Side-chain replacements in a nanobody against a phage protein

Target, a phage protein from Pseudomonadota: MQKLTLDYIKSLIVNADYQRFGDALTVCVLTLKNGFTVTGESACINKADFDADIGQKIAYDNAVEKIWQLEGYLAVQRKYEAAL

Starting nanobody: DVQLVESGGGLVQAGGSLRVSCAASGRTDSTKTMGWFRQAPGKEREFVAAIVLISDSTYYADSVKGRFTISRDSAKNTVYLQMNSLKPEDTAVYYCAASRSQDLYLGRYSDGYDYWGQGTQVTVSS

Predicted complex (target, then binder):
């Protein structure tokens, strides 16, 4: 199986958009090279603890986790197809 | 359960540099954040830096921002703290910590971490 690396995962991302909704929610939308999109979000329970930088990082991290899952699935599917 | 072992501490002159390391072993597949904390004699343990493993997102305490860099080597399950431009007030026992959460709102606080190392002493002489 081809090894997936974080460098490869990051190389798939061509754009990151961030949006704040209210005082506590941050959403990140990552656009991949093939045009597919994934989203991640963060919510701060206490409005007084909100931090825009941390919120964006959490939302980004959650979106990146989805890319890992997609690429992991694809790697297994390619191996399965090659054995047909 | 995760075991964390710090190394690389020592004595260094003010203005100097030092790198400390944290090797993780055991059930590391559930670990999502690694952090560094420090505790000087008579003071509370304070946050230094954190790294989120899925993305390498990092966060730093204001007191070390620009001087310290947290990084990792995923192949070795090892996290590093590169400390540059060291000051006497950086003298402390440095602790590595691991969390099953990737929520950086929690990762700034010691209560957000599930596993701790025994620490490594860093002493900065004036």
């Amino acid at each position: 199986m081809q090894k997936l690396t974080l460098d490869y995962i990051k190389s798939l991302i061509v754009n990151a958009d961030y949006q704040r909704f209210g005082d506590a929610l941050t959403v990140c939308v990552l656009t991949l090279k093939n045009g597919f999109t994934v989203t991640g979000e963060s919510a701060c329970i206490n409005k007084a603890d909100f931090d825009a930088d941390i919120g964006q990082k959490i939302a980004y991290d959650n979106a990146v986790e989805k890319i890992w899952q997609l690429e992991g699935y694809l790697a297994v599917q390619r191996k399965y197809e090659a054995a047909l | 359960d995760v075991q964390l072992v710090e190394s690389g501490g020592g004595l260094v002159q003010a203005g100097g540099s030092l790198r400390v390391s944290c090797a993780a072993s055991g059930r590391t597949d559930s670990t999502k954040t690694m952090g560094w904390f420090r505790q000087a004699p008579g003071k509370e343990r304070e946050f230094v830096a954190a790294i989120v493993l899925i993305s390498d997102s990092t966060y730093y305490a204001d007191s070390v921002k620009g001087r310290f860099t947290i990084s990792r080597d995923s192949a070795k399950n090892t996290v590093y703290l590169q400390m540059n431009s060291l000051k006497p007030e950086d003298t402390a026992v440095y602790y590595c910590a691991a969390s099953r959460s990737q929520d950086l709102y929690l990762g700034r606080y010691s209560d957000g971490y599930d596993y701790w190392g025994q620490g490594t002493q860093v002493t900065v002489s004036s």

The site was mostly helical. The binder's CDR2 lay along the target from Ile54 to Trp68 and also reached target Leu6 and Lys10, while CDR3 met target Ile54, Ile58, Asn62, Glu65 and the loop around Asp51. Numbering is sequential along each chain rather than by antibody convention. All structures and outcomes here were computed, and none was checked by experiment.

1. The first step was Y59L/Y105L. Binder Tyr59 rested on target Ile54, and Tyr105 covered target Cys44, Phe50, Asp51, Ile54 and Ile58, hydrogen-bonding to the Asp51 backbone. In simulations, the variant was predicted to bind more favorably than the start, and it became the incumbent, the best design so far. Leu59 kept target Ile54, while Leu105 touched Cys44, Asp49 and both isoleucines without the hydrogen bond. Aliphatic side chains may have suited this nonpolar patch, though neither replacement was isolated.

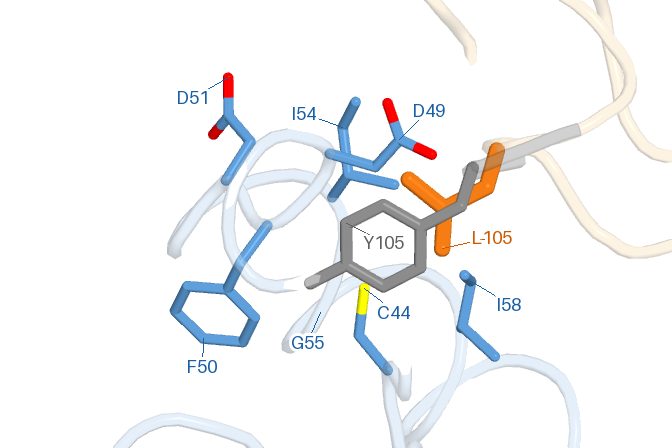
Y105L near target Cys44, Ile54 and Ile58, with the old side chain gray, the new one orange and target residues blue. In every panel, a dashed line is a polar contact in that particular model; the discussion ignores those that don't recur across predictions.

2. In D56N/L105I, binder Asp56 had leaned on target Leu6, and Leu105 on the patch around target Ile58. The pair made predicted binding far weaker and was dropped. No reliable pose emerged, so either the lost charge or isoleucine's branching near the backbone could have been responsible.

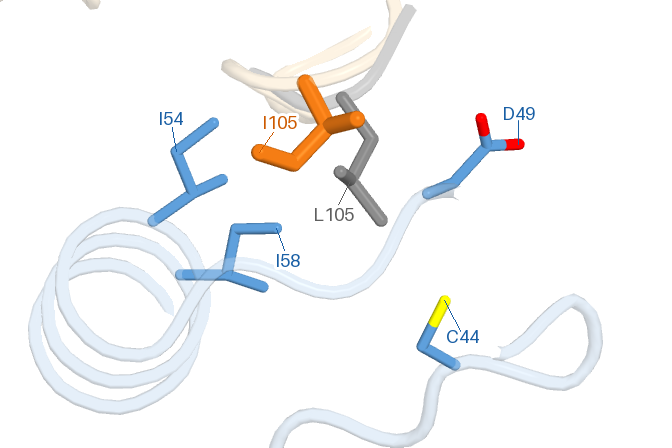
L105I overlaid on the incumbent's pose, with target Cys44, Asp49, Ile54 and Ile58.

3. K32D/S55A changed binder Lys32, which grazed target Glu65, and Ser55, which lay against target Tyr60 and hydrogen-bonded to Asp61 and, through backbone, Lys10. These replacements strongly disfavored modelled binding and were discarded. The variant could not be placed with confidence. Alanine lacked a hydroxyl for Asp61, and Asp32 may have repelled Glu65.

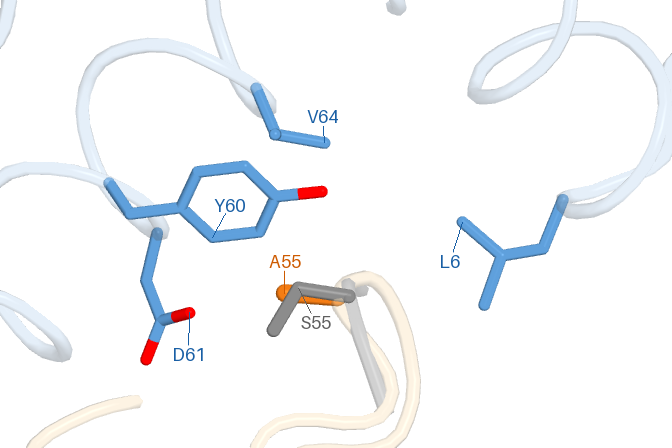
S55A overlaid on the incumbent's pose, with target Tyr60, Asp61 and Val64.

4. S55D/D56E replaced the same binder serine, a partner of target Asp61, and lengthened the acid beside target Leu6. Carrying both, the nanobody was predicted to be a much weaker binder, and the incumbent stayed. The pose was uncertain, but a carboxylate at 55 would plausibly have repelled Asp61.

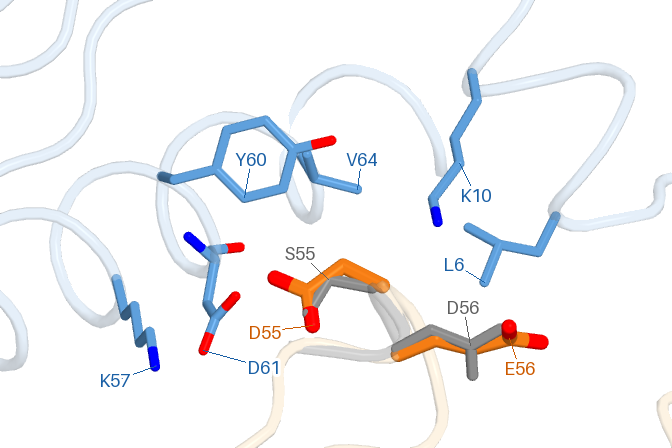
S55D/D56E overlaid on the incumbent's pose, with target Leu6, Lys10 and Asp61.

5. Next came I54R/Q102R/D111S. Binder Ile54 touched target Glu65 and made a backbone hydrogen bond to Trp68, Gln102 hydrogen-bonded to target Asn62 and Glu65, and Asp111 had no steady partner. The set was a gain for predicted binding and was carried forward. Arg54 formed a salt bridge with Glu65 and lay against Trp68, keeping the backbone bond. Arg102 held Asn62 and rested on Glu65, while Ser111 stayed free. Target Lys10 traded its bond to binder Ser55 for a salt bridge with Asp56. Added positive charge probably complemented this acidic face of the helix.

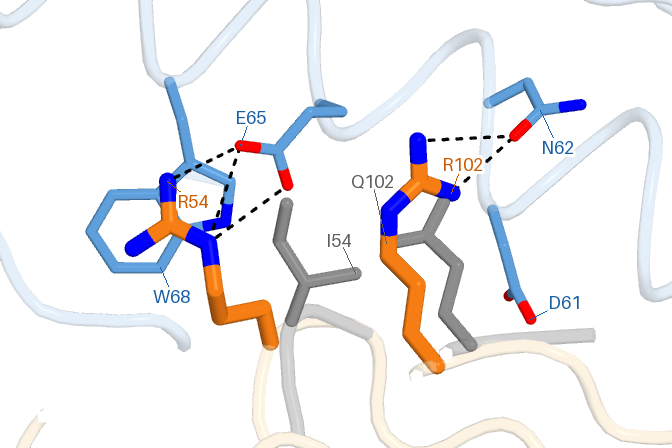
I54R/Q102R with target Asp61, Asn62, Glu65 and Trp68.

6. L59F/D103S altered binder Leu59, on target Ile54, and Asp103, which brushed target Ile58. Applied to the incumbent, it was predicted to be detrimental and was set aside. Phe59 still met target Ile54, and Ser103 had no lasting contact. Binder Arg102 gained a salt bridge with target Glu65 and Leu104 reached target Ile54, so the contacts did not explain the decline.

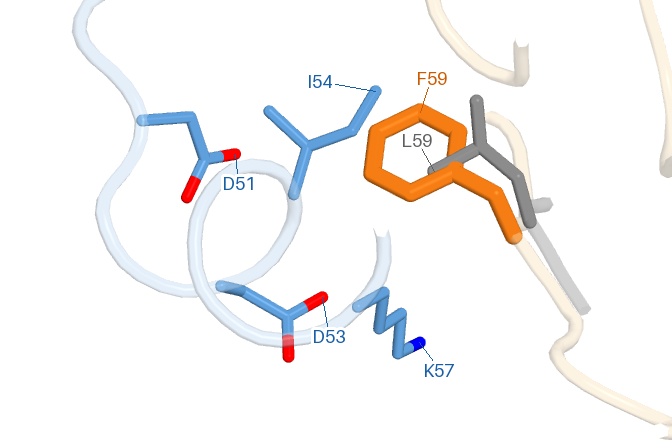
L59F with target Asp51, Ile54 and Lys57.

7. S55G/L104V involved binder Ser55, against target Tyr60 and Asp61, and Leu104, against target Lys57. In simulations, this variant was predicted to bind far less favorably, and it was not kept. It gave no trustworthy pose. Glycine removed the hydroxyl and may have loosened the loop, while valine had less reach.

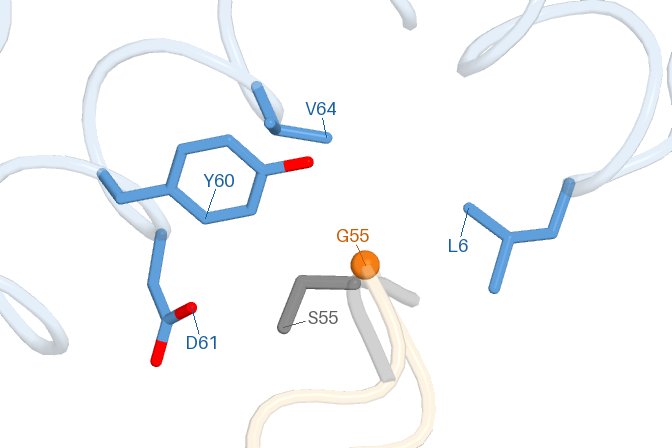
S55G overlaid on the incumbent's pose, with target Tyr60, Asp61 and Val64.

8. R54I/L105Y restored two starting residues, replacing binder Arg54, on target Glu65 and Trp68, and Leu105, on target Ile54 and Ile58. It made predicted binding about the same, and the incumbent stood. Binder Ile54 touched both of arginine's partners without a salt bridge, and Tyr105 recovered its original contacts. Binder Arg102 now paired with Glu65, and target Lys10 switched back from Asp56 to Ser55. These gains may have offset the lost salt bridges.

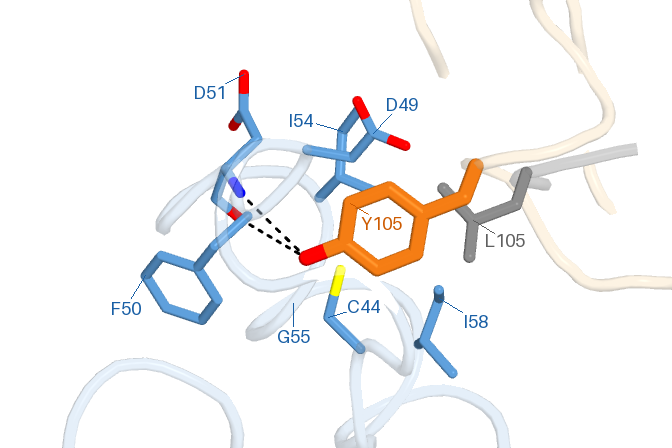
L105Y with target Phe50, Asp51, Ile54 and Ile58.

9. V52S/S57T changed binder Val52, barely in reach of target Asp61, and Ser57, which hydrogen-bonded to it. The pair favored modelled binding and became the incumbent. Ser52 took over the bond to Asp61, and Thr57 settled against target Lys57. Farther away, binder Asp29 paired with target Lys3, and framework Arg72 with target Asp7, despite nearing the like-charged Lys10. Binder Leu104 left target Lys57, and Leu105 left target Ile54. Moving the hydroxyl may have shifted the nanobody toward the target's N-terminal residues.

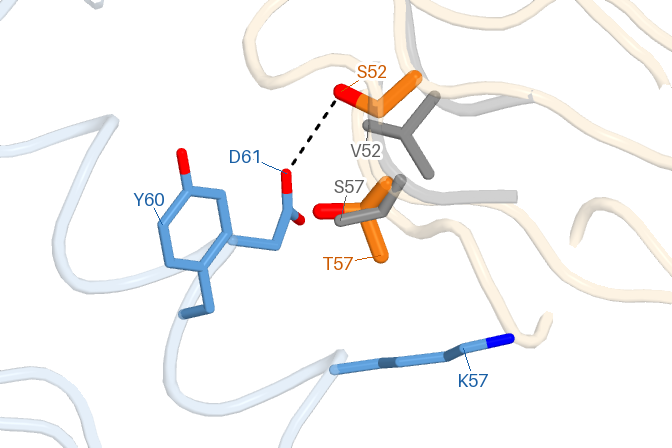
V52S/S57T with target Lys57, Tyr60 and Asp61.

10. D29E/R54H/R108L altered binder Asp29 and Arg54, salt-bridged to target Lys3 and Glu65 respectively, and Arg108, then without a steady contact. With these replacements, the nanobody was expected to bind more weakly, and they were dropped. His54 hydrogen-bonded to target Asp61 and Glu65, Leu108 reached target Phe50, and neighboring contacts formed. However, Glu29 missed Lys3, and binder Arg72 left target Leu6 and Asp7. The new contacts apparently did not repay the lost ion pairs.

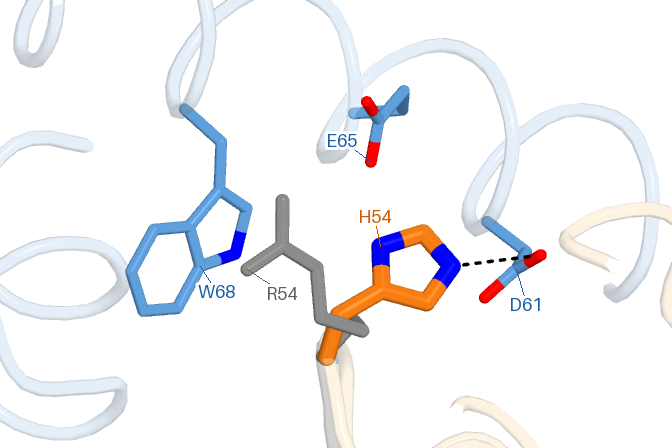
R54H with target Asp61, Glu65 and Trp68.

11. L53S/R102Y replaced binder Leu53, which skimmed target Leu6, and Arg102, which by now paired with target Asp61, hydrogen-bonded to Asn62 and touched Glu65. It was a large loss for predicted binding and was not adopted. Ser53 still skimmed Leu6, but Tyr102 kept only Glu65, and the binder's salt bridges to target Lys3 and Asp7 disappeared. A neutral ring was probably a poor substitute for a cation between two acids.

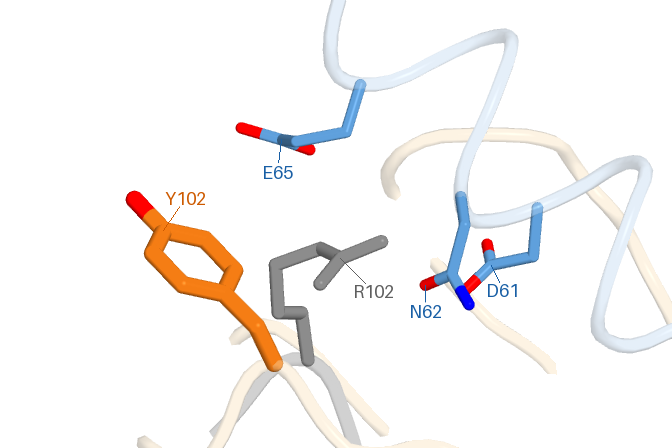
R102Y with target Asp61, Asn62 and Glu65.

12. R54I/D56M/T58Q changed binder Arg54 and Asp56, paired with target Glu65 and Lys10 respectively, and Thr58, backbone-bonded to target Lys57. The set was predicted to be highly detrimental, leaving the incumbent in place. No dependable pose was found. Removing two charged partners at once was a plausible cause.

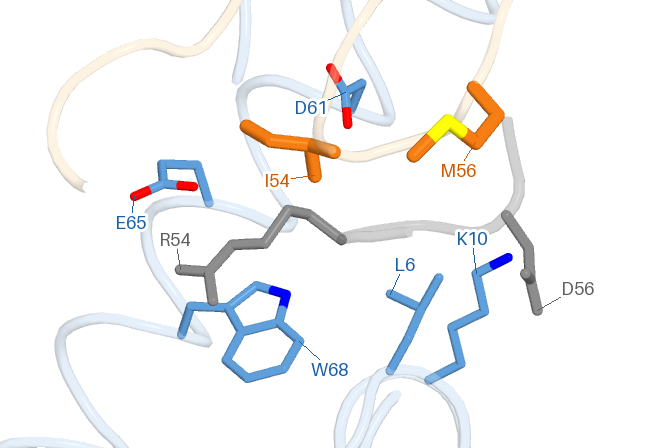
R54I/D56M with target Leu6, Lys10, Glu65 and Trp68.

13. S55N/R102K altered two binder partners of target Asp61: Ser55, also tucked against target Tyr60 and Val64, and Arg102. In simulations, the variant was expected to bind much less favorably, and it was discarded. Its placement was unresolved. Asparagine may have been too large, and lysine, although positive, offered fewer hydrogen-bonding options than arginine.

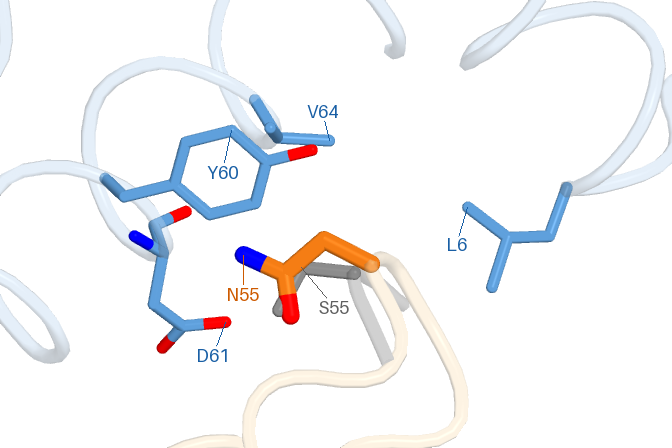
S55N overlaid on the incumbent's pose, with target Tyr60, Asp61 and Val64.

14. R54I/L59Y replaced binder Arg54, on target Glu65 and Trp68, and Leu59, by then only grazing target Ile54 and Lys57. It made computed binding far weaker and was dropped. Binder Ile54 kept the backbone bond and touched Asp61 and Glu65, Tyr59 grazed Lys57, and Leu104 reached Asp61. The salt bridges to target Glu65, Lys3 and Asp7 were lost, suggesting that this pose depended more on Arg54 than the one in step 8 had.

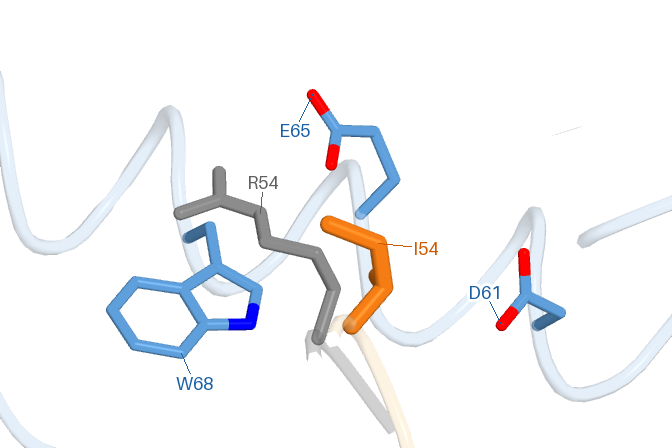
R54I with target Asp61, Glu65 and Trp68.

15. D29F/R54I removed the binder charges facing target Lys3 and Glu65. It disfavored modelled binding, and the incumbent remained. Phe29 found no stable partner, binder Ile54 lay on target Val64 and Glu65, and Arg72 again left target Leu6 and Asp7. Nonpolar contact apparently could not replace the ion pairs.

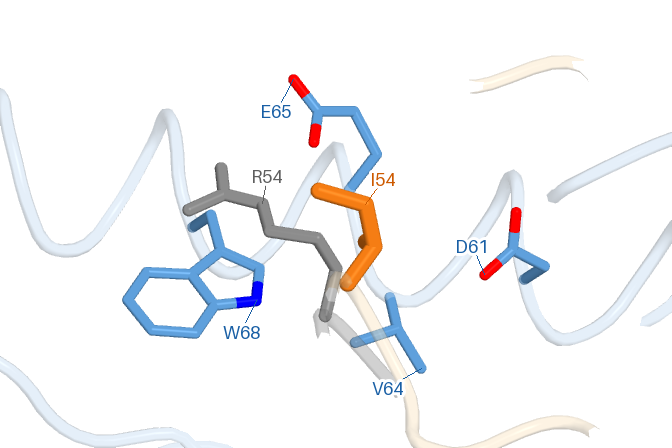
R54I with target Val64, Glu65 and Trp68.

16. R54P/T58P replaced binder Arg54, salt-bridged to target Glu65 and backbone-bonded to Trp68, and Thr58, backbone-bonded to target Lys57. Carrying both prolines, the nanobody was predicted to bind far more weakly, and they were not retained. Both backbone bonds survived, but the salt bridges to target Glu65, Lys3 and Asp7 did not. Lost charge and a stiffer CDR2 may both have contributed.

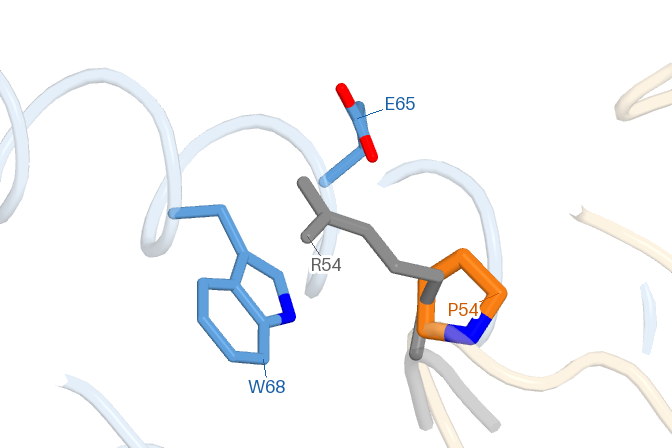
R54P with target Glu65 and Trp68.

The best design came from step 9 and carried V52S/I54R/S57T/Y59L/Q102R/Y105L/D111S. It was predicted to bind far better than the start, with a confidently modelled interface.

Final sequence: DVQLVESGGGLVQAGGSLRVSCAASGRTDSTKTMGWFRQAPGKEREFVAAISLRSDTTLYADSVKGRFTISRDSAKNTVYLQMNSLKPEDTAVYYCAASRSRDLLLGRYSSGYDYWGQGTQVTVSS

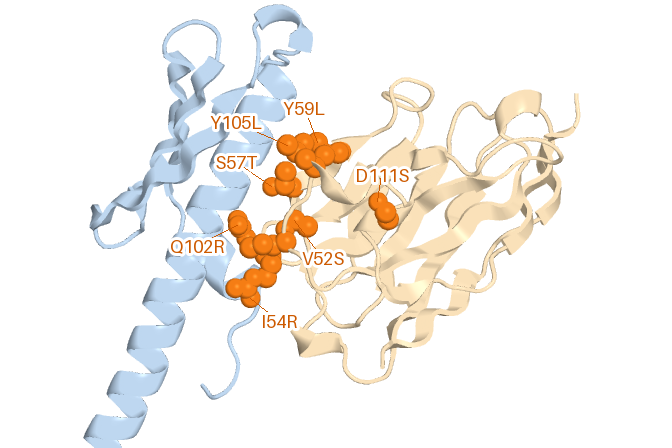
The final complex, with the target pale blue, the binder pale orange and side chains differing from the start as orange spheres.

The predictions favored a binder that met target Asp61 and Glu65 with hydroxyls and positive charge: serines at 52 and 55 and arginine at 102 for Asp61, and arginine at 54 for Glu65 and the neighboring Trp68. Near the target's N-terminus, they favored aspartates at binder 29 and 56 for Lys3 and Lys10, and Arg72 for Asp7, where binder Ser74 added a hydrogen bond. Binder threonines 57 and 58 held target Lys57, and leucine at 105 covered Ile58, although tyrosine was tolerated there in one combination.

The changes to avoid, by these predictions, were replacing binder Ser55, removing the charges at 54, 56 or 102 from the final design, and putting aromatic rings at 59 or prolines in CDR2. Because every step combined replacements, these preferences remained inferences about individual positions.